The target is the sulfur reduction protein DsrE from Bacillota, possibly just one domain of it: MRRYQVLFHINETAKWTALLSNVSNLLGDLAEEGIAIEVVANGPAVIGYLPGEGEVEALAAMAALAERQVDFVACGNSLRARQIQPTALPDWVRVVPAAITELVKGQAKGYIYIKL

The starting nanobody, numbered sequentially along its chain, was: QVQLVESGGGLVQAGGSLRLSCAASGRTFSIYNFGWFRQAPGKEREFVAAIEAKFGDTYYADSVKGRFTISRDNAKNTVYLQMNSLKPEDTAVYYCAASRVESDIVGGPSAYSYWGQGTQVTVSS

Predicted structure:
């Protein structure tokens, strides 16, 4: 049972390292209570998912967090605007049509919204 | 990459019920949208039902609404299609399909990246 549900929203590439540190801390702090974490990237931040484009350490941290069931999401509109095919993203990234809709749906389901 | 294996098909009389299962293996089940498609002899593969990954919204072809229910069990890495009030026109090979891209999950077979081998459903009159 997951007691807490959290949406992290990122739209600036520079914020990935800080976001991932906070995700890791929160996952550890609330492990006993149960927490579900989703990270929604739109705008330029979607390039952080690309191998070779984002910071190597950040991408490795994302992969490790995905193995711990953190849900990493990319905005489809942002990918199209940057001519990025969904197949260019790691296989643990989920693609949604629009980040704003995902954020609305998650909040309607009781997810707590956090943007750094 | 995800691998899909359907089961639960068979012969059933009209008005009967069957439950199809789609066992998924490989990387993270929870990030995939799943669909069921069917193909009768001489016809194109047609959409039956879909279920979204995260929030679990479901979609159905008009021909099966109210009779079929798609569901997922993330703990068992399994997708189900409960088929009730079966009709002879439901006779087909049923395929499970998966995609981690939500935008086209009701748009037809091209929206899905991974496919099972299919399971035969035959409804006798």
């Amino acid at each position: 049972m997951r007691r807490y549900q959290v949406l992290f929203h990122i739209n600036e590439t520079a914020k990935w390292t800080a976001l991932l540190s906070n995700v890791s801390n929160l996952l550890g702090d609330l492990a006993e209570e149960g927490i579900a974490i989703e990270v929604v990237a739109n705008g330029p931040a979607v390039i952080g998912y690309l191998p070779g484009e984002g910071e190597v350490e950040a991408l490795a941290a994302m992969a490790a967090l995905a193995e711990r069931q953190v849900d990493f999401v990319a905005c489809g509109n942002s990918l199209r605007a940057r001519q990025i095919q969904p197949t260019a993203l790691p296989d643990w990234v989920r693609v949604v049509p629009a980040a704003i809709t995902e954020l609305v749906k998650g909040q309607a389901k009781g997810y707590i919204y956090i943007k750094l | 990459q995800v691998q899909l294996v359907e089961s639960g098909g068979g012969l059933v009389q009209a008005g009967g019920s069957l439950r199809l299962s789609c066992a998924a293996s490989g990387r993270t089940f929870s990030i995939y949208n799943f669909g069921w498609f069917r193909q009768a002899p001489g016809k194109e593969r047609e959409f039956v039902a879909a279920i979204e990954a995260k929030f679990g919204d479901t979609y159905y072809a008009d021909s099966v609404k109210g009779r079929f229910t798609i569901s997922r069990d993330n703990a068992k890495n399994t997708v189900y299609l409960q088929m009730n009030s079966l009709k002879p026109e439901d006779t087909a090979v049923y395929y499970c399909a998966a995609s981690r891209v939500e935008s086209d999950i009701v748009g037809g077979p091209s929206a899905y990246s991974y496919w099972g081998q299919g399971t035969q459903v035959t409804v006798s009159s």

Every structure and binding outcome here was computed, and none came from an experiment.

## Step 1: A53Y/R100Y

The binder's A53, in CDR2, only grazed target R94. Its R100, in CDR3, hydrogen-bonded to the backbone of target P86, L89, P90 and V93, lay against D91, and paired its own backbone with V95. The variant was predicted to bind far worse than the reference, at this point the starting design. No reliable pose emerged. Tyrosine cannot reproduce arginine's fan of hydrogen-bond donors and might crowd position 53, but the two effects could not be separated.

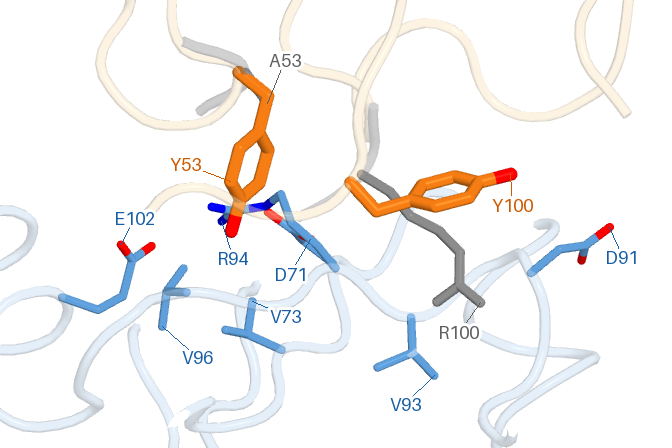
A53Y/R100Y laid onto the reference pose near target D91, V93 and R94, with old side chains gray, new ones orange and target residues blue. The close-ups each come from a single predicted structure, whose polar contacts are dashed; the text goes by what most predictions agree on, which may be fewer bonds.

## Step 2: K54D/R100K

Besides altering R100, this step replaced K54 in CDR2, which formed salt bridges with target E38 and D71, hydrogen-bonded to Y111 and rested against R94. Predicted affinity decreased sharply, and the binder could not be placed with confidence. Aspartate may have been repelled by the target's acids, while lysine at 100 kept the charge but offered fewer donors.

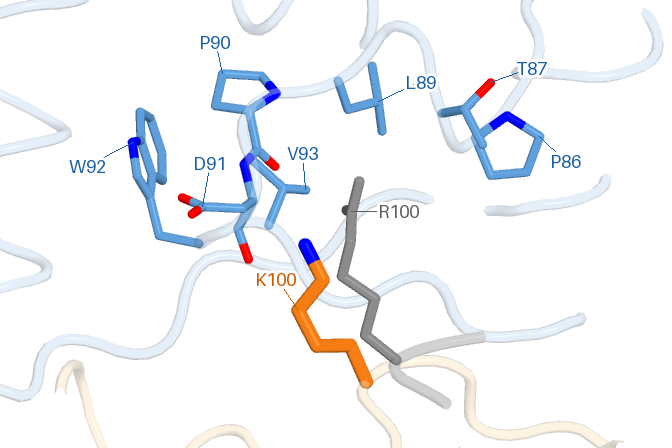
R100K beside target P86, L89, P90 and V93.

## Step 3: K54N/S113N

K54 gave up its salt bridging charge for a neutral amide, and S113, a CDR3 residue with no lasting target contact, also became asparagine. The pair was predicted to bind far worse, with no dependable pose. Position 54 is the likelier cause because it lay in the interface, though neither change was tested alone.

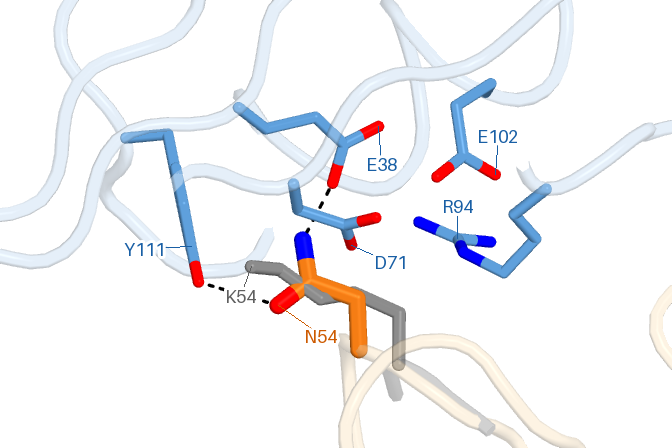
K54N among target E38, D71, R94 and Y111.

## Step 4: K54Y/R100F

Aromatic rings replaced both the lysine that reached target E38 and D71 and the arginine that held the target's backbone. Predicted affinity again decreased steeply, leaving no trustworthy pose. Phenylalanine has no side-chain donors, and tyrosine may be too bulky at 54; either could have been enough.

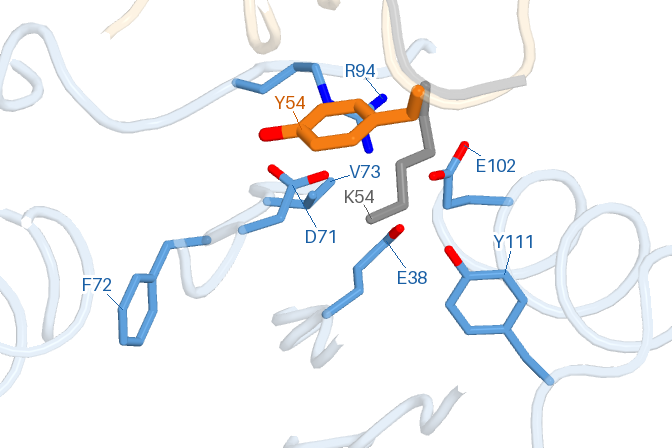
K54Y laid onto the reference pose near target E38, D71, R94 and Y111.

## Step 5: F55I

F55, in CDR2, lay against the target helix carrying E102, K105, G106 and K109, and against nearby Y111. With isoleucine there, the design was predicted to bind far worse and had no convincing pose. Hydrophobicity alone was apparently insufficient. Glycine leaves a shallow spot on a helix, which a flat ring probably covers better than a branched side chain.

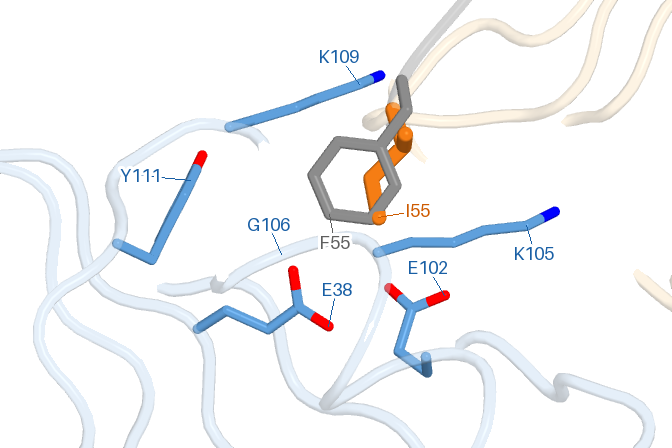
F55I facing target E102, K105, G106, K109 and Y111.

## Step 6: Y32D/F55W

Y32, in CDR1, just brushed target D91, while F55 covered the helix around G106. Predicted affinity decreased, though less than with F55I. W55 kept the ring's contacts and added a hydrogen bond to target E102, but D32 made no stable contact and binder K54 stopped packing against target E38. The larger ring may have nudged its neighbor, or the new acid may have been unfavorable near D91.

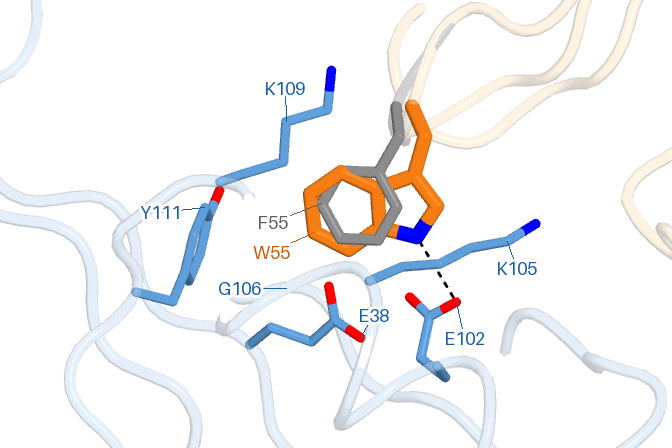
F55W against target E102, K105, G106, K109 and Y111.

## Step 7: D57E/R100K

D57, in CDR2, made only glancing contact with target K105. It was lengthened while lysine again replaced the backbone-binding R100. The design was predicted to bind far worse, and its pose was uncertain. Both variants carrying R100K had now fared badly, suggesting that positive charge alone could not do arginine's job.

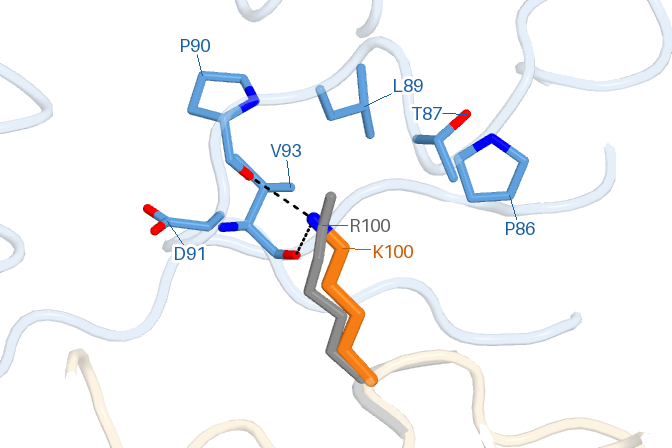
R100K near target P86, L89, P90, D91 and V93.

## Step 8: F55T

A small polar side chain replaced the ring that rested on target G106 and its neighbors. Predicted affinity decreased greatly, and no credible pose was found. Like isoleucine, threonine branches close to the backbone and probably left the helix surface uncovered.

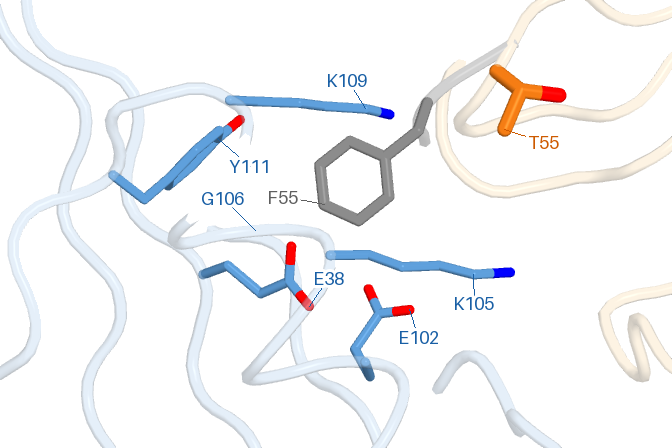
F55T opposite target K105, G106, K109 and Y111.

## Step 9: I105D/V106Y

Neither I105 nor V106, both in the binder's CDR3, touched the target consistently. The variant was predicted to bind better and became the reference, so both changes were carried forward. The new residues made no steady contact either, so the contacts do not explain the gain. An effect on the shape of CDR3 is one possibility.

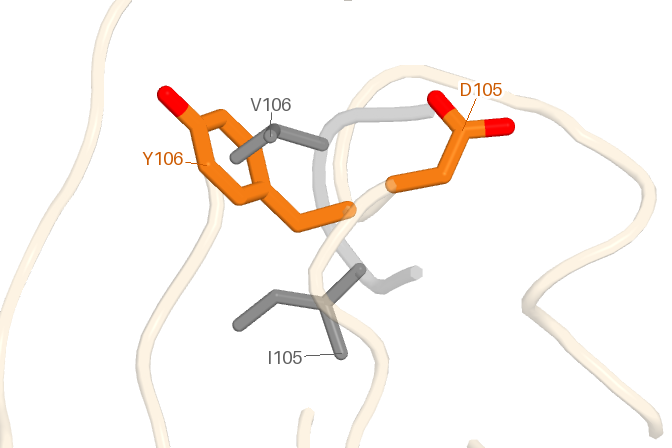
I105D/V106Y with the old binder laid onto the new pose and no target residue near enough to draw.

## Step 10: R100M

In the new reference, R100 still hydrogen-bonded to the backbone of target P86, L89, P90 and V93. Methionine was predicted to bind far worse, with no reliable placement. This change isolated position 100. Methionine is long and flexible but lacks arginine's charged, hydrogen-bonding tip, which therefore seems to anchor the binder by engaging the target's backbone carbonyls.

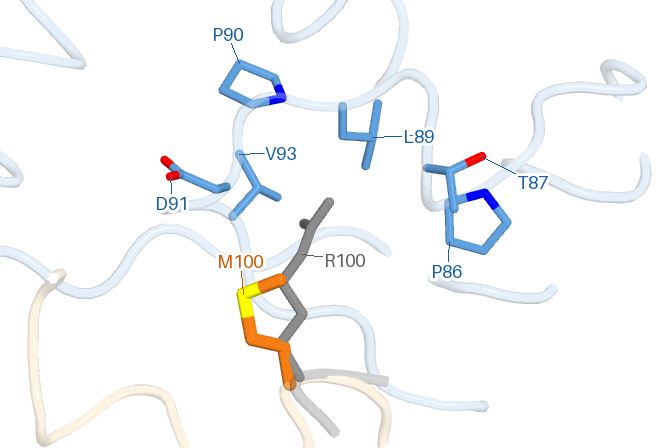
R100M beside target P86, L89, P90 and V93.

## Step 11: K54P

K54 retained its salt bridges to target E38 and D71 and its hydrogen bond to Y111, but also sat near the like-charged R94. Predicted affinity decreased sharply. P54 merely packed against R94, and new contacts from binder A53 to target R94 and binder F55 to target Y111 did not compensate. Proline probably removed the polar interactions without supplying replacements, and may also have constrained CDR2.

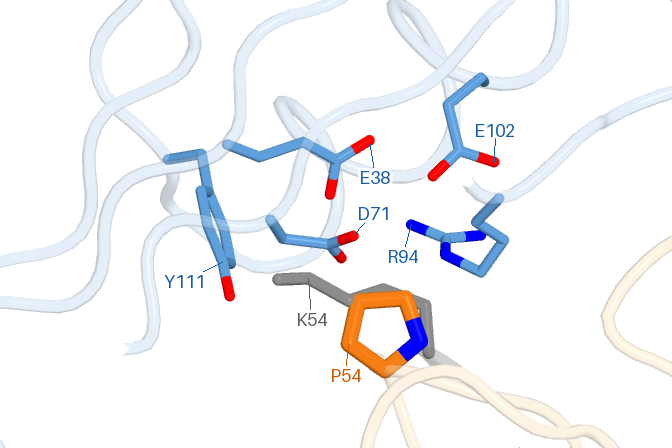
K54P among target E38, D71, R94 and Y111.

## Step 12: I31K

I31, in CDR1, packed against target W92 and R94. The lysine variant was predicted to bind worse. K31 formed a salt bridge with target D71 and still touched R94, but lost W92. Elsewhere, binder F55 gained contact with target Y111, and binder D104 with P97. An exposed salt bridge was probably a poor trade for nonpolar packing on tryptophan, especially beside a positive arginine.

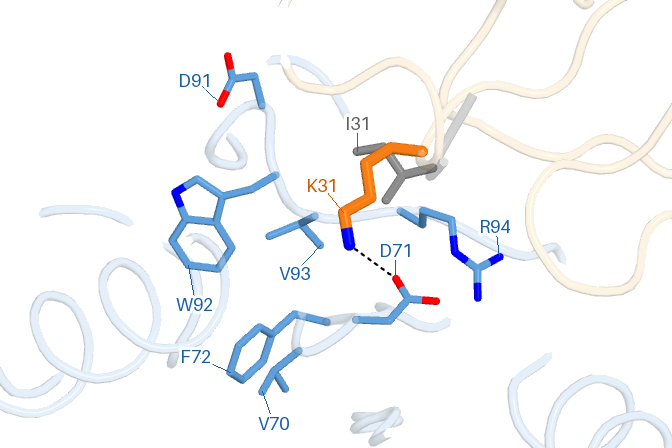
I31K near target D71, W92 and R94.

## Step 13: R100E/E102W

The anchoring R100 was changed along with the binder's E102, which paired backbone to backbone with target V95, touched P97 and lay near the target's own E102. Predicted affinity decreased steeply, and the pose could not be trusted. Glutamate cannot donate hydrogen bonds to carbonyls. Since losing R100 had already been enough for such a drop, this step said little about tryptophan at 102.

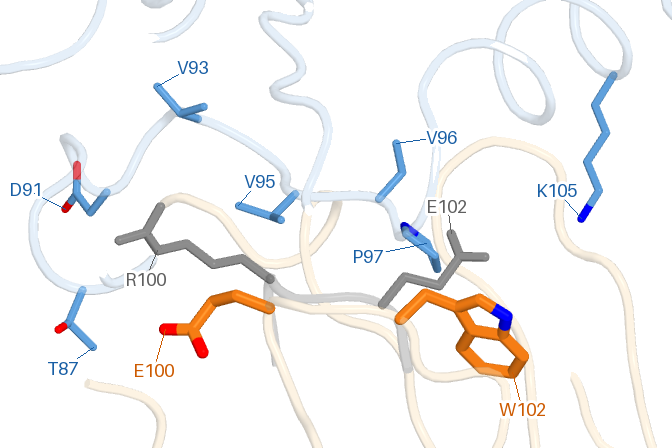
R100E/E102W near target D91, V93, V95 and P97.

## Step 14: D104R

D104, in CDR3, scarcely reached target P97. With arginine, the design was predicted to bind better, and it became the reference. R104 packed against P97 despite approaching the like-charged target R80, and binder F55 gained contact with target Y111. No new salt bridge appeared, so the longer side chain's reach over the proline is a plausible explanation.

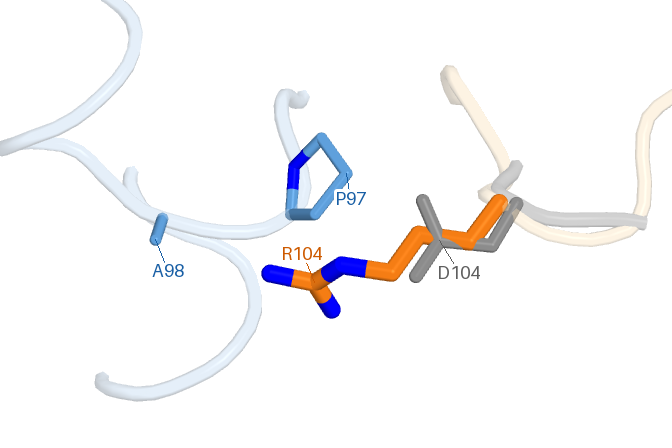
R104, introduced by D104R, beside target P97 and A98.

## Step 15: K54S/D57N

K54 still bridged to target E38 and D71 while sitting close to R94, and D57 lightly touched target K105. Predicted affinity increased, and both changes were kept. S54 hydrogen-bonded to target R94 and E102, while N57 only skimmed K109. Binder A53 and R100 now packed against target R94, and binder E102 against V96, although binder E52 lost its salt bridge to target K105.

The lysine's salt bridges were thus dispensable in this setting. A small hydroxyl may have relieved repulsion with R94 and allowed a closer fit, offering a geometry that the earlier replacements lacked. Without a single-change variant, however, the credit belongs to the pair.

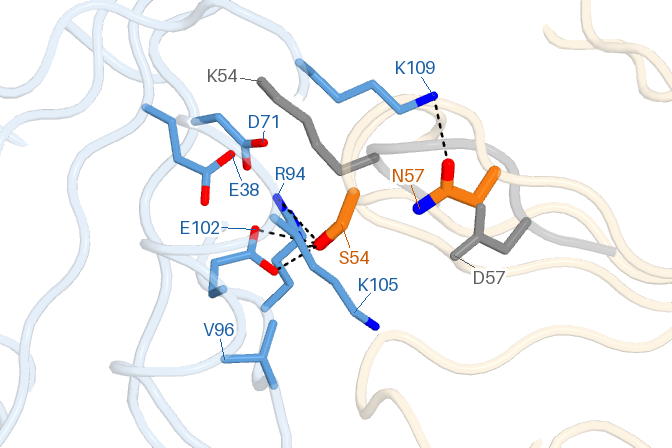
K54S/D57N near target R94, E102, K105 and K109.

## What the target wants from a binder

The best design carried K54S/D57N/D104R/I105D/V106Y. It had a confidently modelled interface and was predicted to bind far better than the start: QVQLVESGGGLVQAGGSLRLSCAASGRTFSIYNFGWFRQAPGKEREFVAAIEASFGNTYYADSVKGRFTISRDNAKNTVYLQMNSLKPEDTAVYYCAASRVESRDYGGPSAYSYWGQGTQVTVSS

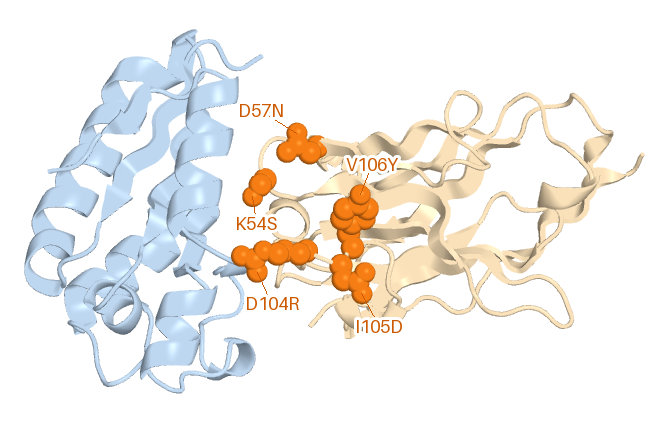
The whole final complex, with the target pale blue, the binder pale orange and side chains that differ from the start as orange spheres.

The predictions favor arginine at binder position 100, hydrogen-bonding to the backbone of target P86, L89, P90 and V93, while the backbones of binder residues 100 and 102 pair with target V95. They also favor an aromatic ring at 55 over the helix around target G106, with phenylalanine the best supported. Nonpolar isoleucine at 31 suited target W92, and the long arginine at 104 suited P97.

At binder position 54, the predictions favor a polar side chain that finds partners: lysine reaching target E38 and D71 or, better still when combined with N57, serine reaching target R94 and E102. Binder D105 and Y106 were favored together, for reasons the contacts left open.

The predictions argue against replacing binder R100, putting small branched residues at 55 or proline at 54, and trading the nonpolar contact at 31 for a salt bridge.